Editing a nanobody against regulator of nucleoside diphosphate kinase

The binder covered a surface of strands, adjoining loops and a short stretch of helix on the regulator of nucleoside diphosphate kinase from Pirellulaceae. Every structure and binding outcome described here was computed rather than measured.

Target sequence: MFPPNITINKADQLRLLELLATEYKKVAGCKQHFIDLQNELRRAKLVELGQVPRDCVTMNSIVRLWDNENKESQTYTLVYPEYEDIKASRLSILSPIGTAILGSRVGDIVSWQVPIGQRHIKIEEVLYQPEREDKVA

Starting nanobody, 119 residues: QLQLQESGPGLVKPSETLSLTCTVSGGSMNPFMSAWGWIRQPPGKGLEWIGHIFTSGRAKYEPSLENRVTISVDTSKNQFSLKLSSVTAADTAVYYCARLDFIDSELHRGQGTLVTVSS

Predicted complex (target, then binder):
């Protein structure tokens, strides 16, 4: 049984695959969550910009995440690595949680591995999506 | 900026309980995607994970220590604690408390405290 294909626009898919190819050339480039993201991107459903579902986590979207273990929510922008700033709530796509939430939908419970077990986060709301902002499309 | 400080006896007799407290200062214990943990480094060995606890009170432990370890949290005092029962000389180590931040994947630890198990 395969998980559902994520939906992504072609420009972001190409940029992310190129980013991962660059990361693989570095000494630290064989991290499991990079491999997982690459596989997700390779089998992703490619759509035009305006066809991405409104409740989907996309690059540069603002999302509210729910942590059931601690009963807390926080809002993050999912960004490319050069814009990462955790203090400003900008979460890198190359982080373990960043790779796990891309393409998820509101209501999804997303799981990812850490050395001490499974971690879970719920996609509570997509507050902003660049695809949604562009009404001309 | 959060700071973590270990406190407790540096000498514990065999078969007794090792008890340490970590005091968090410079801010409150922010619960989001964080856990509060204990790690140790025995002499000449690498770091060993002991366990961690969420502010909800749920804890997870290294399976080999599970029968002897209890981690507790008191958010009203900005503290969490370690109790390790039935200690032997093998439990001699530098003990660190730490904040596990699952968002940035960093481990933020204290300076450590040496605990020696000796009669």
């Amino acid at each position: 049984m395969f998980p559902p294909n994520i939906t992504i626009n072609k420009a972001d898919q190409l940029r992310l695959l190129e980013l991962l190819a660059t990361e693989y050339k570095k000494v630290a480039g064989c991290k499991q969550h990079f491999i997982d993201l690459q596989n997700e991107l390779r089998r992703a459903k490619l759509v035009e910009l305006g066809q991405v579902p409104r409740d989907c986590v996309t690059m540069n979207s603002i999302v509210r995440l729910w942590d059931n273990e601690n009963k807390e929510s926080q809002t993050y922008t999912l960004v490319y690595p050069e814009y990462e700033d955790i203090k400003a709530s900008r979460l890198s796509i190359l982080s373990p949680i960043g790779t796990a939430i891309l393409g998820s939908r509101v209501g999804d419970i997303v799981s990812w591995q850490v050395p001490i077990g499974q971690r879970h986060i719920k996609i509570e709301e997509v507050l902003y999506q660049p695809e949604r902002e562009d009404k001309v499309a | 900026q959060l700071q973590l400080q270990e406190s407790g006896p540096g000498l514990v007799k065999p078969s007794e309980t090792l008890s340490l407290t970590c005091t968090v200062s410079g801010g409150s214990m922010n619960p989001f995607m964080s856990a509060w943990g204990w790690i140790r480094q025995p002499p000449g060995k690498g770091l060993e994970w002991i366990g961690h606890i969420f502010t909800s009170g749920r804890a997870k432990y290294e399976p080999s220590l599970e029968n002897r370890v209890t981690i507790s949290v008191d958010t009203s005092k900005n503290q969490f604690s370690l109790k390790l029962s039935s200690v032997t000389a093998a439990d001699t180590a530098v003990y660190y408390c730490a904040r596990l931040d699952f968002i940035d994947s960093e481990l933020h630890r204290g300076q450590g405290t040496l605990v020696t198990v000796s009669s």

Numbering ran sequentially along each chain and followed no antibody scheme. All edits were made in the binder.

Trial 1 changed phenylalanine 54 to isoleucine in CDR2. In silico, affinity declined relative to the starting design. The ring had rested against the target's Glu69 and Arg119, and a branched side chain may have covered them less well, although the variant could not be placed reliably.

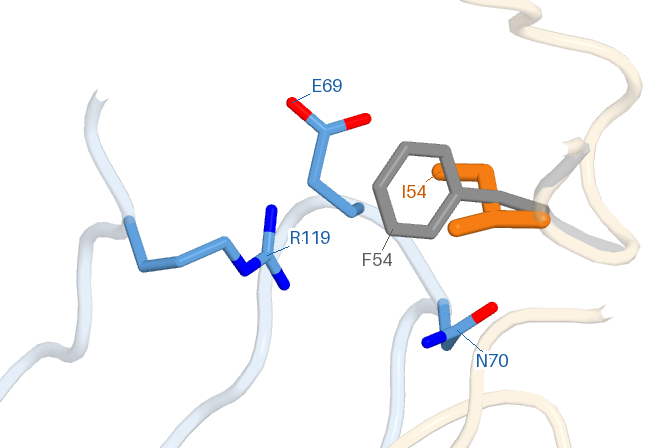
Phenylalanine 54 (gray) to isoleucine (orange), overlaid on the earlier pose, with target residues Glu69, Asn70 and Arg119 in blue. Throughout, dashed lines are the polar contacts of just the one model drawn; the text counts only contacts that most of the models share.

Trial 2 combined serine 56 to arginine, leucine 100 to tyrosine and isoleucine 103 to phenylalanine. The short version: likely worse binding. On the target, the serine had hydrogen-bonded to the Glu69 backbone, the leucine had touched Ile116, and the isoleucine had met Tyr76, Ile86 and Ile97. All the replacements were bulkier, but the pose was uncertain and none could be blamed alone.

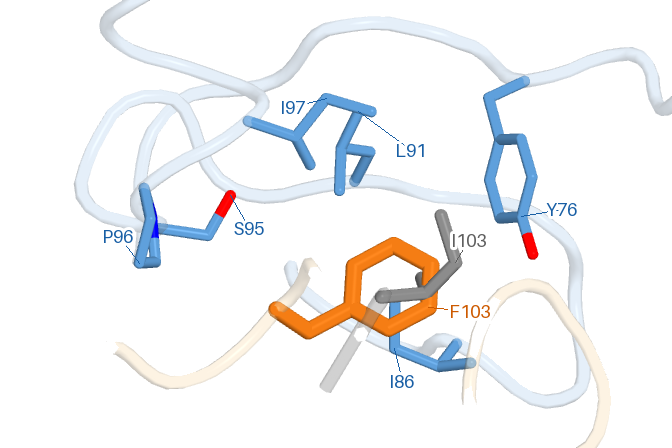
Isoleucine 103 to phenylalanine, near target Tyr76, Ile86 and Ile97.

Trial 3 changed threonine 55 to valine, and the binder was predicted to bind about equally well. Hydrogen bonds from this CDR2 position to target Asn70 gave way to simple packing, suggesting that the hydroxyl added little. The starting design remained the best design so far.

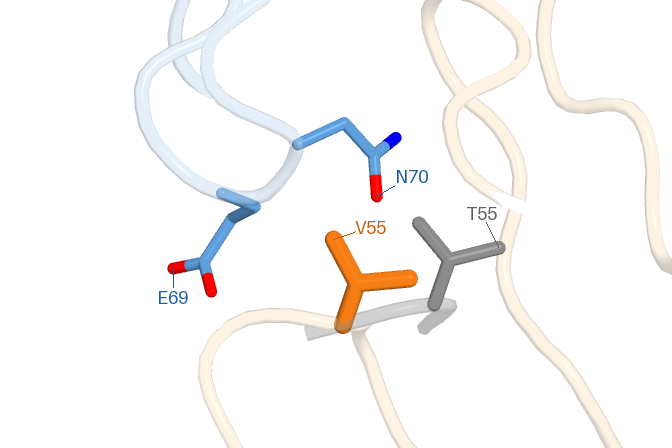
Threonine 55 to valine, beside target Glu69 and Asn70.

Trial 4 combined methionine 33 to leucine, serine 56 to asparagine and serine 105 to alanine. Put simply, the modelled binder stuck more tightly. In CDR1, Leu33 still lay against target Asp67, Trp112 and Ile121, though a backbone hydrogen bond to Asp67 disappeared. In CDR2, Asn56 bonded to the target backbone at Asn70 instead of Glu69. In CDR3, Ala105 settled against target Pro96 and Val114, nonpolar neighbours that suit a methyl group, whereas serine had only grazed Pro96.

Elsewhere, binder Lys60 gained a salt bridge to target Glu69, while binder Arg58 traded its own for a hydrogen bond to that residue's backbone. Binder Phe102 gained a backbone hydrogen bond to target Trp112, and binder Ser34 and Thr55 lost bonds to target Asn70. No edit could take sole credit, and all three were carried forward.

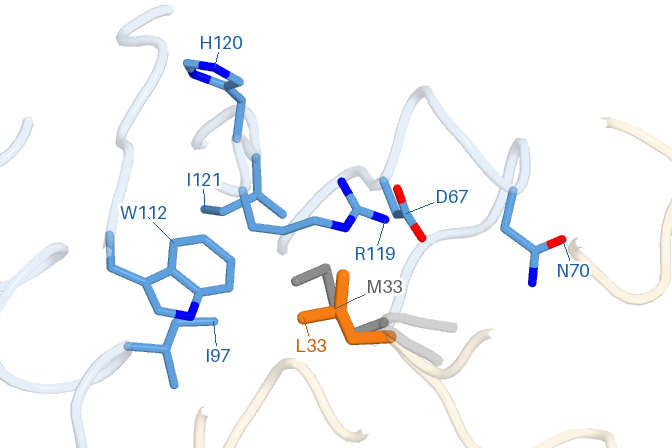
Methionine 33 to leucine, near target Asp67, Trp112 and Ile121.

Trial 5 combined phenylalanine 32 to serine, leucine 33 to isoleucine and alanine 105 to leucine. With these acquired, the complex was expected to be far less stable. Phe32, in CDR1, had spread across target Leu65, Asp67, Glu72, Ser73, Gln74 and Tyr76, a strand surface that serine could hardly cover. No dependable pose emerged, and the other edits may also have contributed.

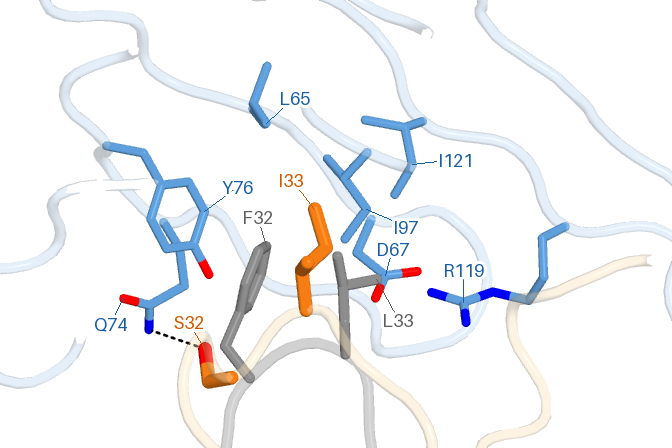
Phenylalanine 32 to serine and leucine 33 to isoleucine, near target Leu65, Asp67, Tyr76 and Ile121.

Trial 6 changed phenylalanine 32 to asparagine, and the computed affinity fell sharply. The new contacts were unresolved, but a small polar amide probably could not replace the ring's broad packing on the target strands.

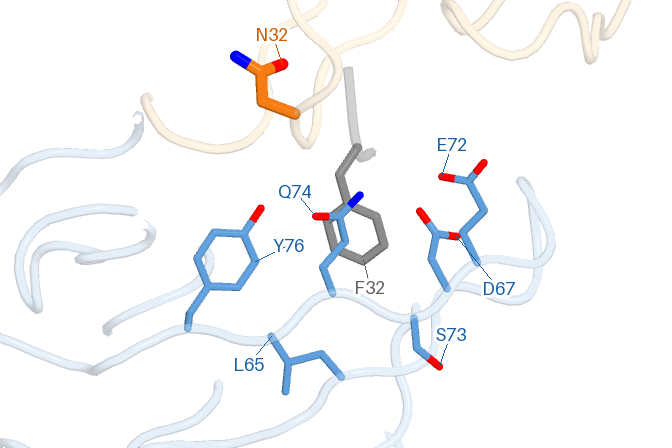
Phenylalanine 32 to asparagine, with target Leu65, Gln74 and Tyr76.

Trial 7 changed alanine 105 to lysine. In silico, affinity declined steeply relative to the best design so far. The space against target Pro96 and Val114 may have been too tight for a long, charged side chain, though no trustworthy pose was available to confirm this.

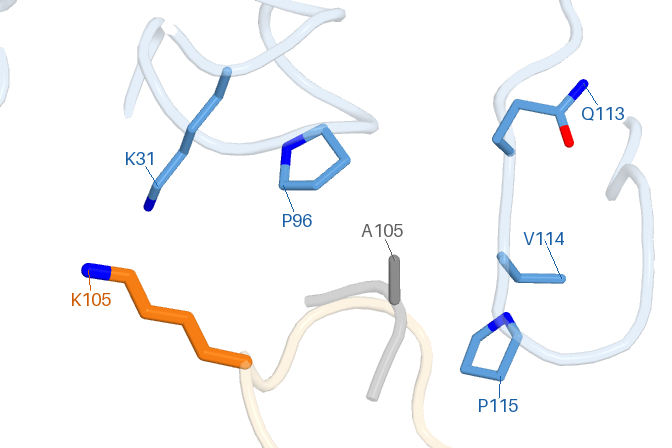
Alanine 105 to lysine, overlaid on the earlier pose, near target Pro96, Val114 and Pro115.

Trial 8 changed phenylalanine 32 to leucine. In short, predicted binding was worse. The variant's placement was uncertain, but the loss was milder than with asparagine, suggesting that nonpolar bulk partly substituted for the flat ring on the target strands.

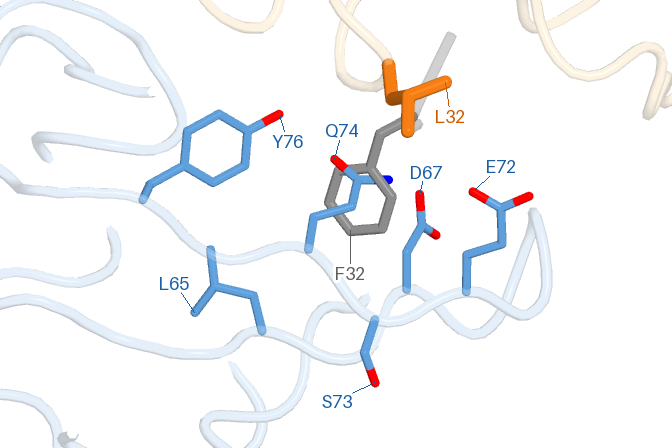
Phenylalanine 32 to leucine, with target Leu65, Gln74 and Tyr76.

Trial 9 changed leucine 33 to tyrosine, and the binder was expected to bind far worse. Leucine, like methionine before it, had fitted against target Asp67, Trp112 and Ile121. A rigid phenol ring may have crowded that site, although the model settled on no clear arrangement.

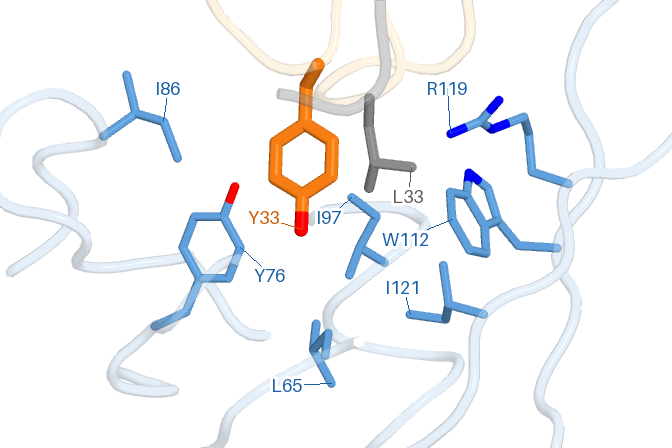
Leucine 33 to tyrosine, near target Tyr76, Trp112 and Ile121.

Trial 10 changed aspartate 104 to histidine in CDR3. Put simply, the binder was predicted to stick more tightly. Aspartate had only brushed target Pro96, whereas histidine hydrogen-bonded to target Glu84 and leaned on Ile86. Replacing a negative charge with a hydrogen-bond donor plausibly suited this acidic loop. Binder Arg58 also regained its salt bridge to target Glu69. The edit was kept.

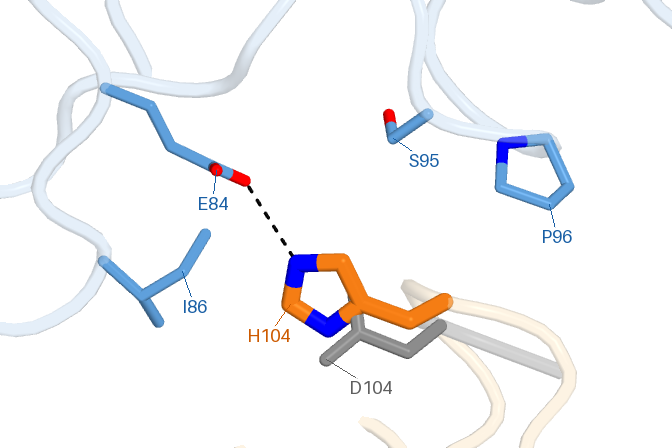
Aspartate 104 to histidine, near target Glu84, Ile86 and Pro96.

Trial 11 combined phenylalanine 32 to valine, histidine 52 to tryptophan and phenylalanine 54 to asparagine. The resulting complex was modelled as far less stable. Of the ring's former target partners, Val32 reached only Gln74. Trp52 retained contact with target Ile116, and Asn54 hydrogen-bonded to target Asn70 but lost Glu69. Binder Leu33 left its previous partners for target Tyr76, while binder Leu100 and Ile103 picked up target Pro115 and Leu91, respectively. Disrupted CDR1 packing was a plausible cause, but the edits were not separated.

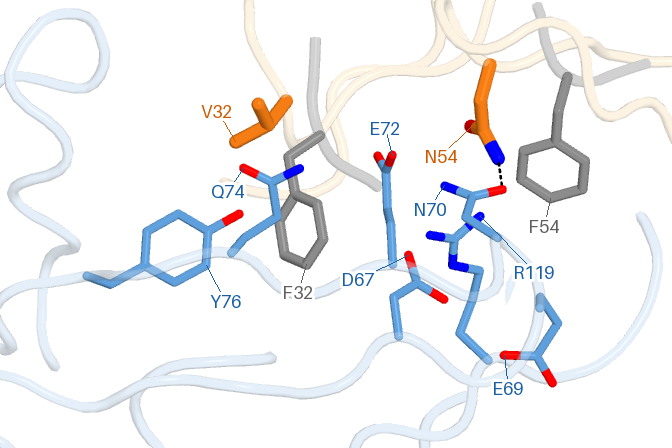
Phenylalanine 32 to valine and phenylalanine 54 to asparagine, near target Glu69, Asn70 and Gln74.

Trial 12 combined phenylalanine 102 to isoleucine, isoleucine 103 to tryptophan and histidine 104 to tyrosine. With these, predicted affinity fell a long way. Phe102 had covered target Val114, Ile116 and Arg119, Ile103 had met target Ile86 and Ile97, and His104 had bonded to target Glu84. Reshaping this CDR3 stretch may have spoiled its fit, but the new contacts could not be read reliably.

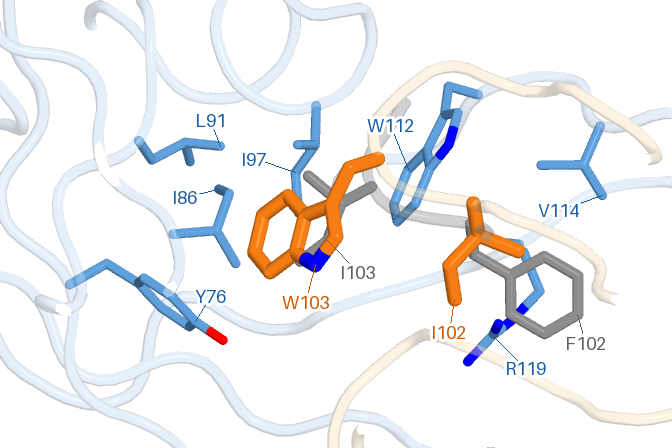
Isoleucine 103 to tryptophan and phenylalanine 102 to isoleucine, near target Ile86, Ile97, Trp112 and Val114.

Trial 13 changed leucine 100 to tryptophan in CDR3. In silico, affinity dropped far below that of the best design so far. Tryptophan kept the contact with target Ile116 and added Pro115, while binder Arg58 lost its salt bridge to target Glu69. These differences did not explain so large a loss.

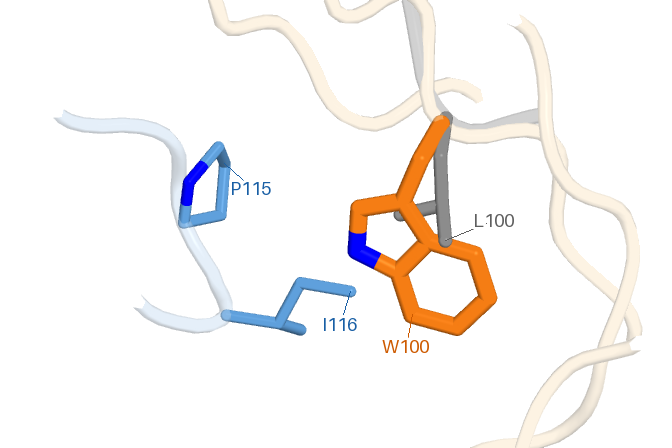
Leucine 100 to tryptophan, beside target Pro115 and Ile116.

Trial 14 combined phenylalanine 32 to tyrosine, leucine 33 to isoleucine and leucine 107 to lysine. The short version of the prediction: much worse binding. The edits added a hydroxyl and altered branching where CDR1 met the target strands, and put a charge where Leu107 had touched target Pro115. Any of these could have mattered, and the pose was too uncertain to interpret.

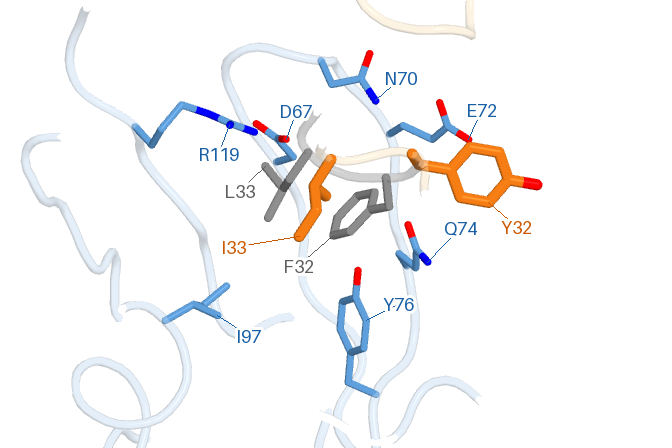
Phenylalanine 32 to tyrosine and leucine 33 to isoleucine, near target Asp67, Gln74 and Tyr76.

Trial 15 changed lysine 60 to serine in CDR2, and the binder was computed to bind about as well as before. A hydrogen bond replaced the salt bridge to target Glu69, and binder Arg58 left Glu69 for target Lys71. Charge pairing there appeared dispensable, but the edit was not carried forward.

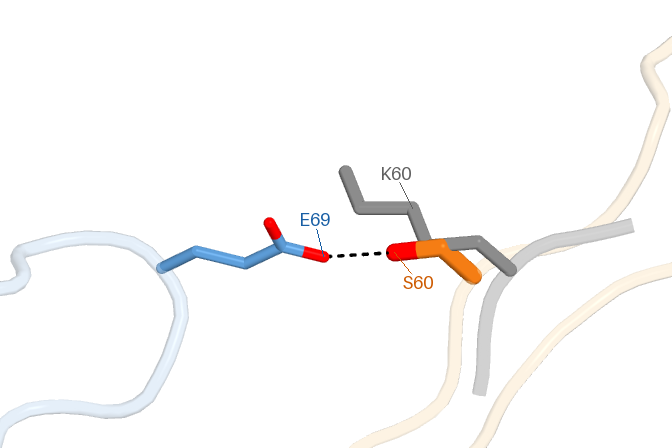
Lysine 60 to serine, beside target Glu69.

Trial 16 changed alanine 105 to leucine. With this edit, the complex was expected to be much less stable. No convincing pose was found, but because nonpolar leucine fared badly, as lysine had, size seemed the likelier problem beside target Pro96 and Val114.

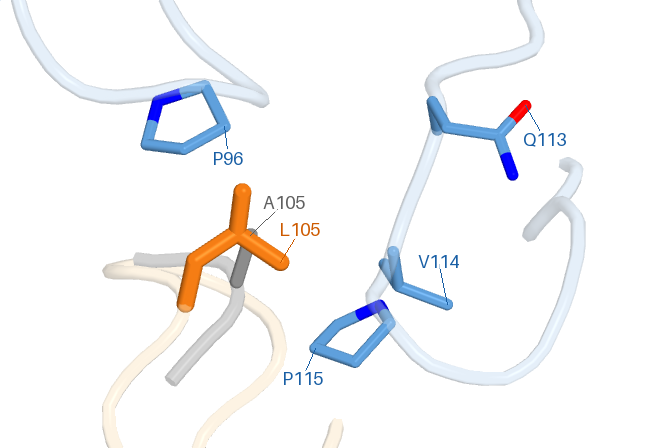
Alanine 105 to leucine, near target Pro96, Val114 and Pro115.

Trial 17 changed histidine 104 to tyrosine, and the modelled affinity stayed about where it was. Tyrosine preserved the hydrogen bond to target Glu84 while resting on Ser95 instead of Ile86, so either ring seemed an adequate donor. Histidine was retained.

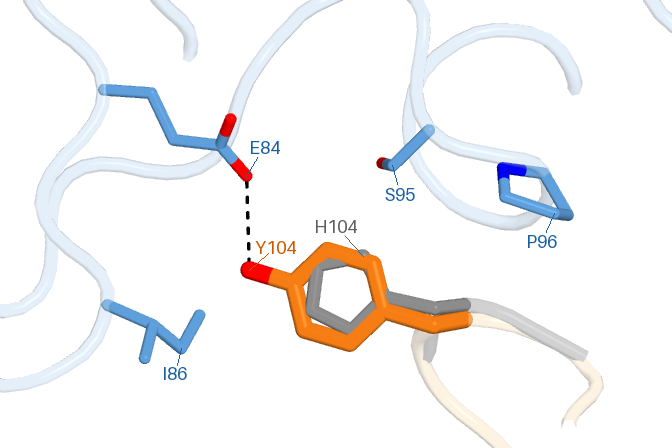
Histidine 104 to tyrosine, near target Glu84, Ile86 and Ser95.

Trial 18 changed asparagine 30 to arginine in CDR1. In silico, affinity improved over the best design so far. Asparagine had made no lasting contact, whereas the longer arginine reached target Ile86. CDR2 also rearranged: His52 hydrogen-bonded to target Glu69, Asn56 bonded to target Glu72, and Arg58 lay against target Asn70, while Arg58 and Lys60 gave up their bonds to target Glu69. The gain may have come from the added reach, the rearrangement or both. The edit was kept.

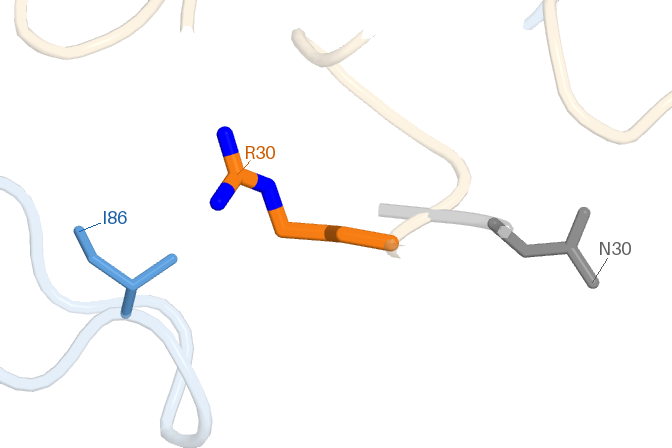
Asparagine 30 to arginine, beside target Ile86.

The best design overall came from trial 18 and was predicted to bind far better than the start, with a confidently modelled interface. It carried asparagine 30 to arginine, methionine 33 to leucine, serine 56 to asparagine, aspartate 104 to histidine and serine 105 to alanine.

Final sequence: QLQLQESGPGLVKPSETLSLTCTVSGGSMRPFLSAWGWIRQPPGKGLEWIGHIFTNGRAKYEPSLENRVTISVDTSKNQFSLKLSSVTAADTAVYYCARLDFIHAELHRGQGTLVTVSS

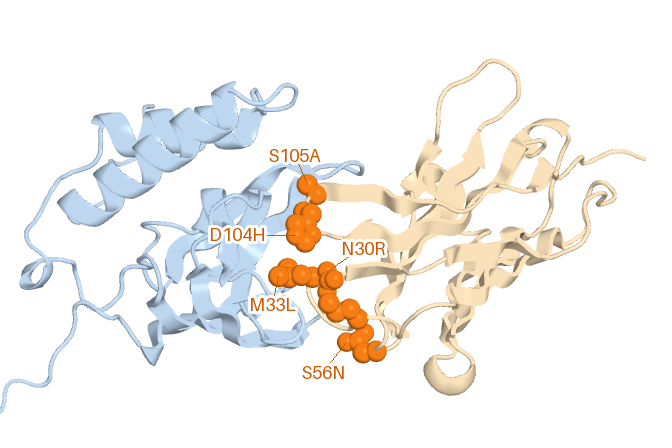
The final complex, with the target pale blue, the binder pale orange and side chains that differ from the start as orange spheres.

Against this target, the predictions favored a closely fitted nonpolar core with polar contacts around it. In CDR1, that meant phenylalanine at 32 across the target strands, an aliphatic side chain such as leucine at 33 (finally against target Tyr76, Ile97 and Trp112), and arginine at 30 reaching target Ile86. In CDR3, they favored a small residue at 105 and a hydrogen-bonding ring, histidine or tyrosine, at 104 facing target Glu84. Binder Leu100, Phe102, Ile103 and Leu107 supplied further packing, though the last three were never edited alone. In CDR2, phenylalanine was preferred to isoleucine at 54, while the hydroxyl at 55 and salt bridges to target Glu69 appeared optional. The predictions argued against smaller side chains at binder position 32, tyrosine at 33, tryptophan at 100, aspartate at 104 and bulk at 105.